Biochemist: The target is a colicin immunity protein from Enterobacterales, or possibly one domain of it. Its sequence is: MSIKLIDLTKKLVLSQISASDFEIQFFSLWREESNSGLLSKDSKEISECLYVIFDLAERFTPDTERSDIEIDEITLKKEAKLALEKFKFI

The starting binder is an antibody Fv, numbered sequentially along each chain: VH: EVQLVQSGAEVKKPGASVKVSCKASGYISSAPRMHWVRQAPGQGLEWIGYIIALLGAATYARKFQGRVTMTADTSTSTVYMELSSLRSEDTAVYYCARYPIPGVDDRAYWGQGTLVTVSS VL: DVQVTQSPSSLSASVGDRVTITCRSSQSLENSARPNRLSWYLHKPGKAPQLLIYEVSNRASGVPDRFSGSGSGTDFTLTISSLQPEDFATYYCQQSLPGLVTFGQGTKVEIK

What is the site like?

Structural biologist: It is a mostly helical surface with an adjoining loop, where aromatic side chains lie among charged ones, many of them acidic. All the structures and binding outcomes we discuss are computed, not measured. Each trial is compared with the baseline, the best design up to that point.

Biochemist: The first trial puts threonine in place of heavy-chain Ile28, in CDR-H1. What happens?

Structural biologist: It is predicted to be neutral, so Ile28 stays. Neither side chain makes lasting contact with the target, which may be why the added polarity matters so little.

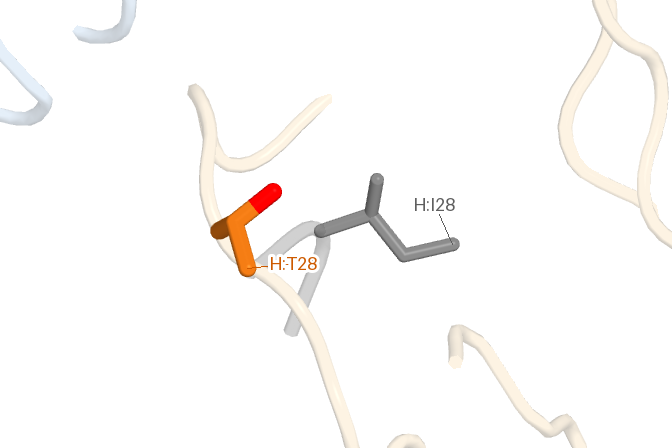
Threonine in place of heavy-chain Ile28, with the old side chain gray and the new one orange; target residues, blue in the close-ups, are too distant to appear here. Throughout, dashed lines are the polar contacts of just the one model drawn; the text follows the consensus of the predictions, so the two can differ.

Biochemist: What about proline in place of light-chain Ser32, in CDR-L1?

Structural biologist: The calculation favors it, and it enters the baseline. Neither residue steadily touches the target, though heavy-chain Ala31 now rests against target Tyr51. Proline restricts the backbone and might steady the loop, but the local contacts offer no explanation.

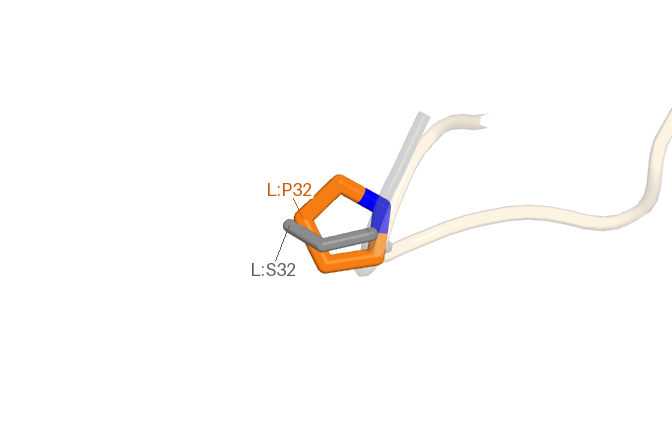
Proline in place of light-chain Ser32, with no target residue near enough to draw.

Biochemist: How do glutamate in place of heavy-chain Pro32 and valine in place of heavy-chain Leu54 do together?

Structural biologist: The modelled interaction gets stronger, and both carry forward. In CDR-H1, glutamate lies against target Tyr51 as proline does. In CDR-H2, the shorter valine keeps leucine's contact with target Phe87 but leaves target Glu48. Nearby, heavy-chain Ser29 gains contact with Tyr51, and heavy-chain Ser30 hydrogen-bonds to Glu48. CDR-H1 may be better seated, but neither replacement can be credited alone.

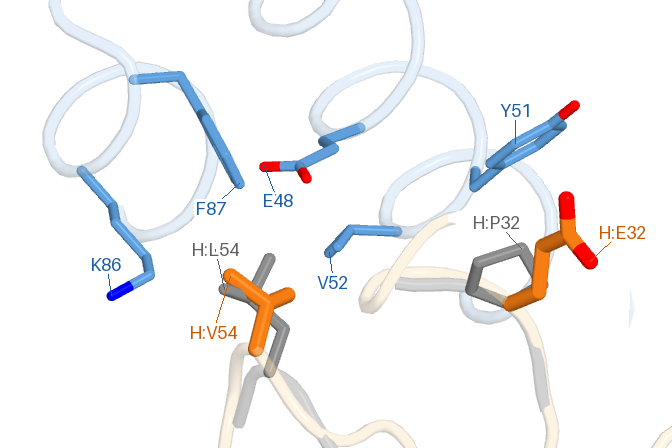
Glutamate in place of heavy-chain Pro32 and valine in place of heavy-chain Leu54, with target Glu48, Tyr51 and Phe87.

Biochemist: And threonine in place of heavy-chain Ser29, with valine in place of heavy-chain Tyr50?

Structural biologist: That pair is strongly disfavored by the calculation and is dropped. Threonine preserves serine's contact with target Tyr51. In CDR-H2, valine loses tyrosine's hydrogen bond to target Asp55 and only grazes target Ile69. Heavy-chain Ile52 and Leu55 also come away from target Asp55 and Lys86, respectively. I suspect the losses around Asp55, though this trial cannot separate the replacements.

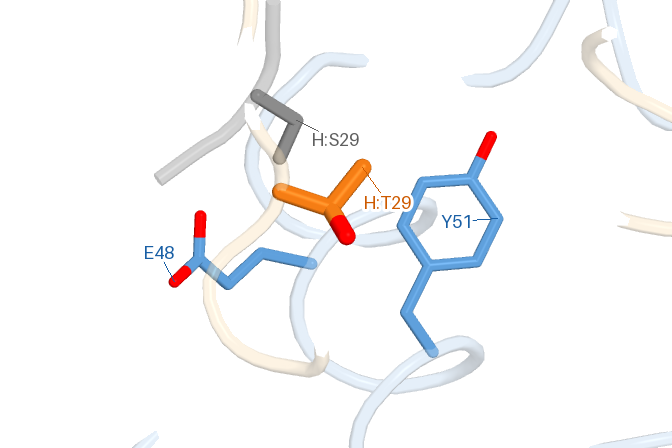
Threonine in place of heavy-chain Ser29, with target Glu48 and Tyr51.

Biochemist: What does tyrosine in place of heavy-chain Arg33 do in CDR-H1?

Structural biologist: It is predicted to be highly deleterious, so arginine remains. Arginine forms salt bridges with target Asp55 and Glu58, whereas tyrosine finds no stable partner. Heavy-chain Ser29 and Glu32 lose target Tyr51 as well. This acidic patch appears to need the positive charge.

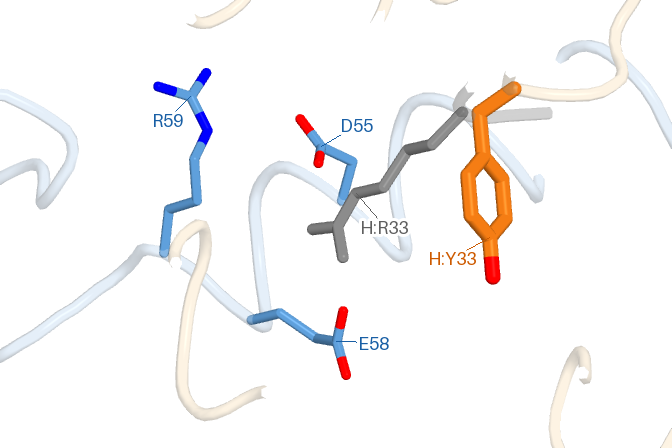
Tyrosine in place of heavy-chain Arg33, with target Asp55, Glu58 and Arg59.

Biochemist: How does leucine in place of heavy-chain Gly103, in CDR-H3, compare?

Structural biologist: It underperforms in silico, and glycine stays. The backbone hydrogen bond to target Ser34 survives, and leucine adds contact with target Trp30 and Arg31, but light-chain Ala33 loses its backbone hydrogen bond to Arg31. Perhaps losing glycine's flexibility costs more than the extra packing returns.

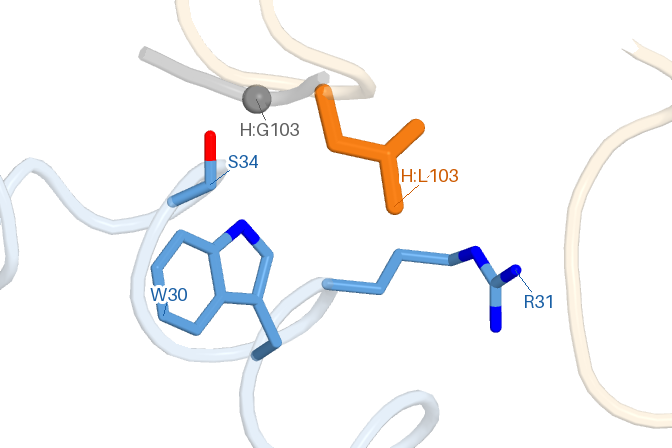
Leucine in place of heavy-chain Gly103, with target Trp30, Arg31 and Ser34.

Biochemist: And next door, glycine in place of heavy-chain Val104?

Structural biologist: The modelled interaction is about the same, so the baseline stands. Valine's packing against target Trp30 gives way to a faint touch on target Tyr51. Light-chain Ala33 again loses its bond to target Arg31, suggesting that this loss alone does not explain the previous trial.

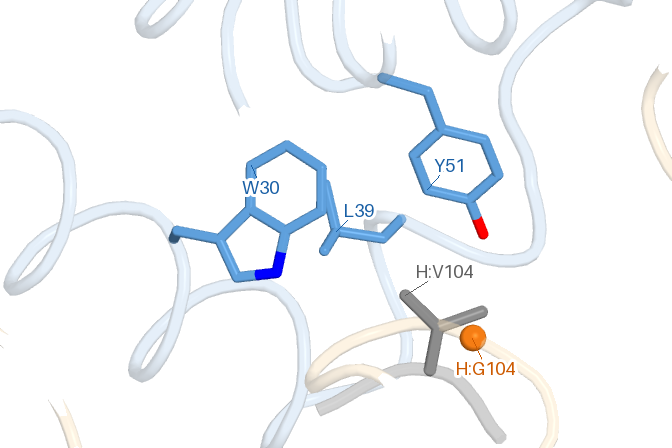
Glycine in place of heavy-chain Val104, with target Trp30, Leu39 and Tyr51.

Biochemist: Back in CDR-H1, what comes of serine in place of heavy-chain Ala31?

Structural biologist: It is computed to be neutral and is not kept. Like alanine, serine nestles against target Glu48 and Tyr51, and it adds a hydrogen bond to the Glu48 backbone. Heavy-chain Tyr50 gains packing with target Asp55, but heavy-chain Ser30 loses its bond to Glu48, so the changes may cancel.

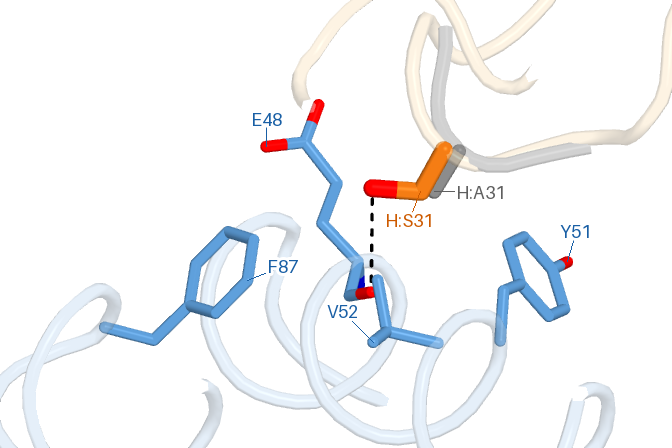
Serine in place of heavy-chain Ala31, with target Glu48, Tyr51, Val52 and Phe87.

Biochemist: And isoleucine in place of heavy-chain Ala31?

Structural biologist: The modelled interaction gets much weaker, so alanine remains. Isoleucine still meets target Glu48 and Tyr51, but heavy-chain Ser29 loses Tyr51 and heavy-chain Pro102 loses target Phe54. Since serine is tolerated, I infer a tight space where a bulky, branched side chain displaces other parts of the binder.

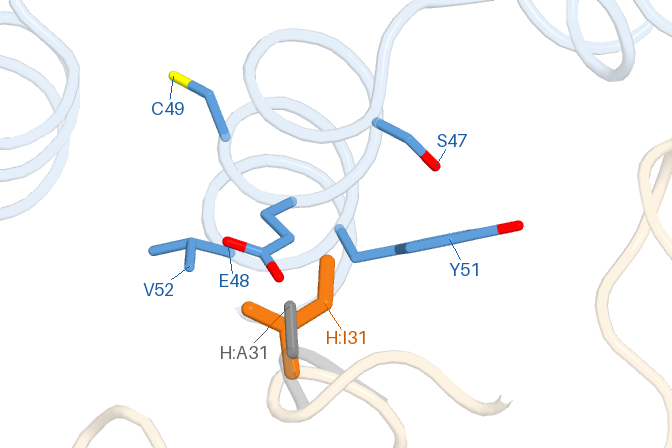
Isoleucine in place of heavy-chain Ala31, with target Glu48, Tyr51 and neighboring residues.

Biochemist: In CDR-H2, what about phenylalanine in place of heavy-chain Ile52?

Structural biologist: It is computed to be very unfavorable and is discarded. Isoleucine sits against target Asp55, while the ring reaches target Tyr51 and Val52 too. The contacts do not explain the penalty, although the ring might fit awkwardly.

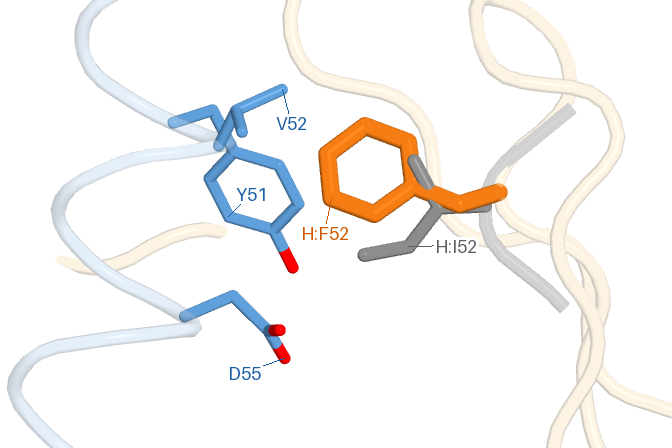
Phenylalanine in place of heavy-chain Ile52, with target Tyr51, Val52 and Asp55.

Biochemist: How does asparagine in place of light-chain Ala33 fare in CDR-L1?

Structural biologist: It roughly matches the baseline in silico, so alanine stays. Asparagine retains contact with target Glu23, adds target Ile24 and gives up the backbone hydrogen bond to target Arg31. That looks like an even trade.

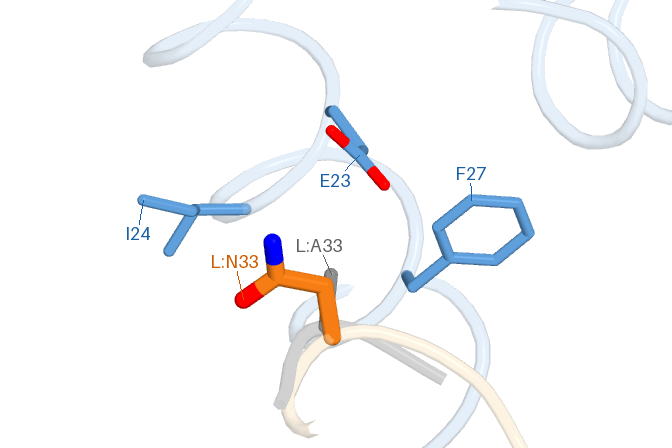
Asparagine in place of light-chain Ala33, with target Glu23, Ile24 and Phe27.

Biochemist: What follows from lysine in place of heavy-chain Leu55, in CDR-H2?

Structural biologist: The calculation disfavors it, and leucine is retained. Leucine lies against target Val52 and Lys86. Lysine abandons those contacts and brings its positive charge near target Arg59, so lost packing and repulsion are plausible causes. The bond from light-chain Ala33 to target Arg31 also disappears.

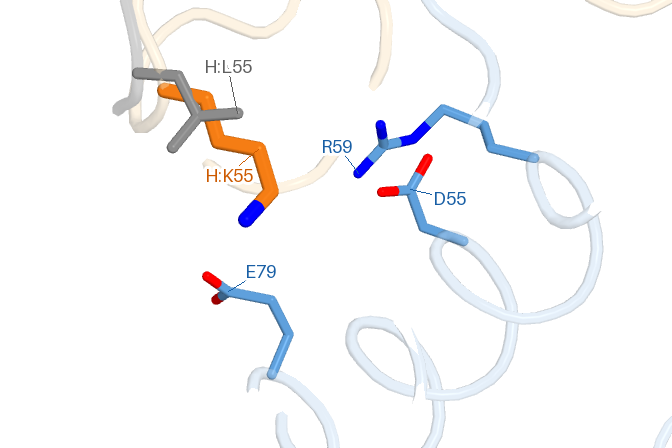
Lysine in place of heavy-chain Leu55, with target Asp55, Arg59 and Glu79.

Biochemist: What about valine in place of light-chain Ala33, alongside glutamate in place of light-chain Pro98?

Structural biologist: Together they are predicted to be neutral, and neither is adopted. Valine keeps alanine's contacts and adds target Ile24 and Phe27. In CDR-L3, proline only brushes target Glu58, Arg59 and Ile69, while glutamate presses against the like-charged target Glu70. Heavy-chain Tyr50 and light-chain Arg37 gain packing with target Asp55 and Glu58, respectively. Repulsion may offset the extra packing, but the separate effects are unknown.

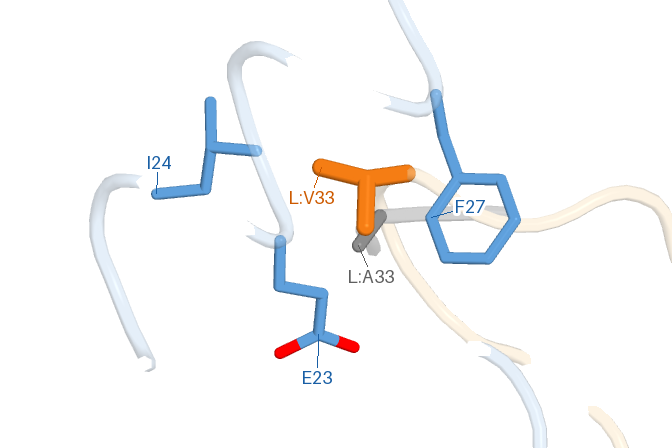
Valine in place of light-chain Ala33, with target Glu23, Ile24 and Phe27.

Biochemist: And histidine in place of heavy-chain Tyr50?

Structural biologist: That is computed to be unfavorable, so tyrosine stays. Histidine holds no steady target contact, the hydrogen bond to target Asp55 is gone, and heavy-chain Thr59 loses target Ile69. As with valine here, the shorter side chain probably cannot reach the carboxylate that tyrosine's hydroxyl does.

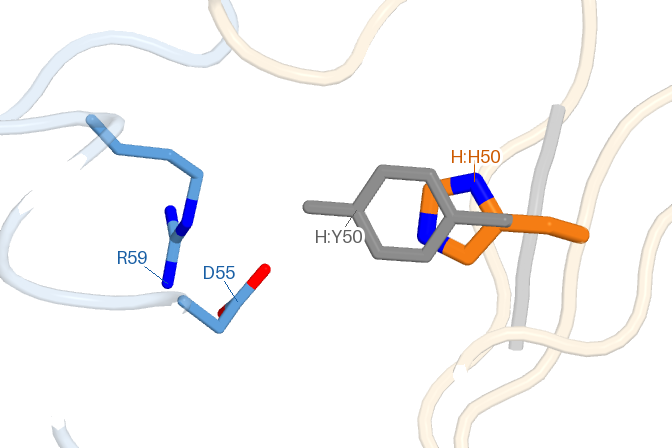
Histidine in place of heavy-chain Tyr50, with target Asp55 and Arg59.

Biochemist: What happens with lysine in place of heavy-chain Ile52?

Structural biologist: It underperforms by a wide margin in silico, leaving the baseline unchanged. Isoleucine rests on target Asp55, but the lysine variant's placement is too uncertain to describe its contacts. Considering phenylalanine too, this position may need a compact hydrophobic side chain, despite the acid nearby.

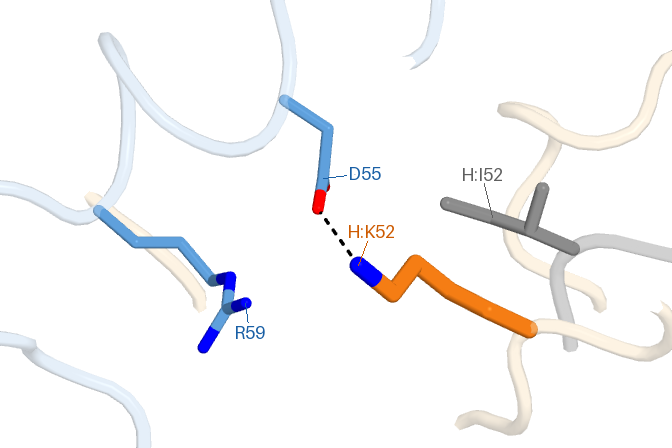
Lysine in place of heavy-chain Ile52, with target Asp55 and Arg59.

Biochemist: In CDR-L1, how about phenylalanine in place of light-chain Pro35?

Structural biologist: It is predicted to be beneficial and joins the baseline. Proline has no persistent target contact in the preceding baseline, whereas phenylalanine settles against target Phe27, Trp30, Arg31 and Phe54. This largely aromatic patch probably suits another ring. Light-chain Arg34 also gains a backbone hydrogen bond to Arg31, while heavy-chain Tyr50 packs against target Asp55 and light-chain Arg37 against target Glu58.

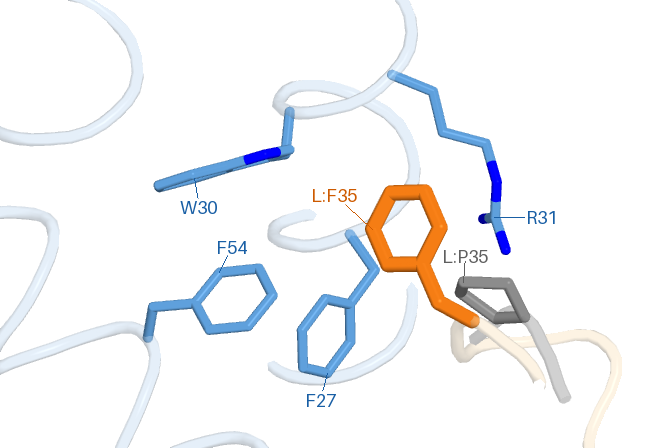
Phenylalanine in place of light-chain Pro35, with target Phe27, Trp30, Arg31 and Phe54.

Biochemist: And serine in place of light-chain Pro98, in CDR-L3?

Structural biologist: It outperforms the baseline in silico and is kept. Proline by now touches target Glu70, and serine maintains that contact while adding a hydrogen bond. A small donor plausibly suits the carboxylate better than proline, which cannot donate, or glutamate, which shares its charge.

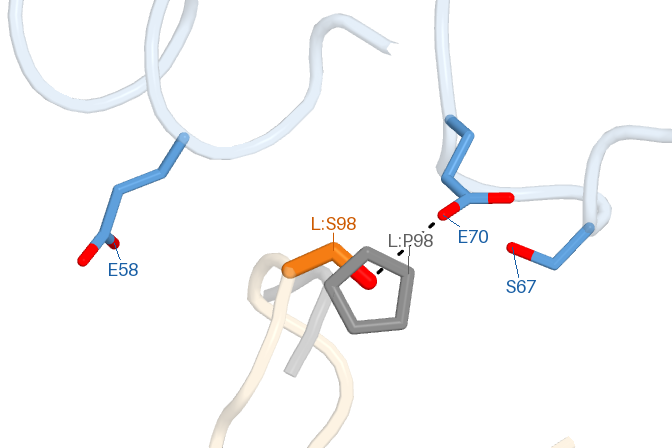
Serine in place of light-chain Pro98, with target Glu58, Ser67 and Glu70.

Biochemist: Which design is best overall?

Structural biologist: The one from that trial: VH: EVQLVQSGAEVKKPGASVKVSCKASGYISSAERMHWVRQAPGQGLEWIGYIIAVLGAATYARKFQGRVTMTADTSTSTVYMELSSLRSEDTAVYYCARYPIPGVDDRAYWGQGTLVTVSS VL: DVQVTQSPSSLSASVGDRVTITCRSSQSLENPARFNRLSWYLHKPGKAPQLLIYEVSNRASGVPDRFSGSGSGTDFTLTISSLQPEDFATYYCQQSLSGLVTFGQGTKVEIK

It carries the replacements giving heavy-chain Glu32 and Val54 and light-chain Pro32, Phe35 and Ser98. The calculation strongly favors it over the start, and its interface is confidently predicted.

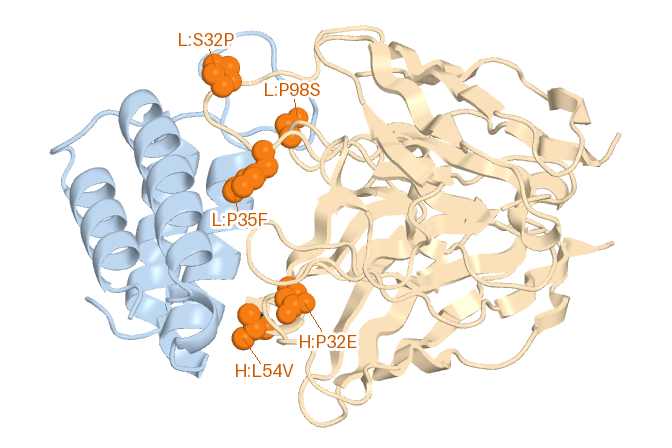
The whole final complex, with the target pale blue, the binder pale orange and side chains that differ from the start as orange spheres.

Biochemist: So what does this target want from a binder?

Structural biologist: The predictions favor positive charges and hydrogen-bond donors facing the target's acids: heavy-chain Arg33 at Asp55 and Glu58, heavy-chain Tyr50 at Asp55, and light-chain Ser98 at Glu70. Light-chain Arg34 and Arg37 and heavy-chain framework Arg62 add salt bridges to target Glu23, Glu58 and Asp68, respectively, though no trial tests them.

They also favor an aromatic ring at light-chain position 35, proline at light-chain position 32, a small residue at heavy-chain position 31, and aliphatic side chains at heavy-chain positions 52 and 55. Heavy-chain Glu32 and Val54 are supported only as a pair.

On the heavy chain, the predictions argue against bulk at positions 31 and 103, phenylalanine or lysine at 52, lysine at 55 near target Arg59, and giving up the polar partners of target Asp55.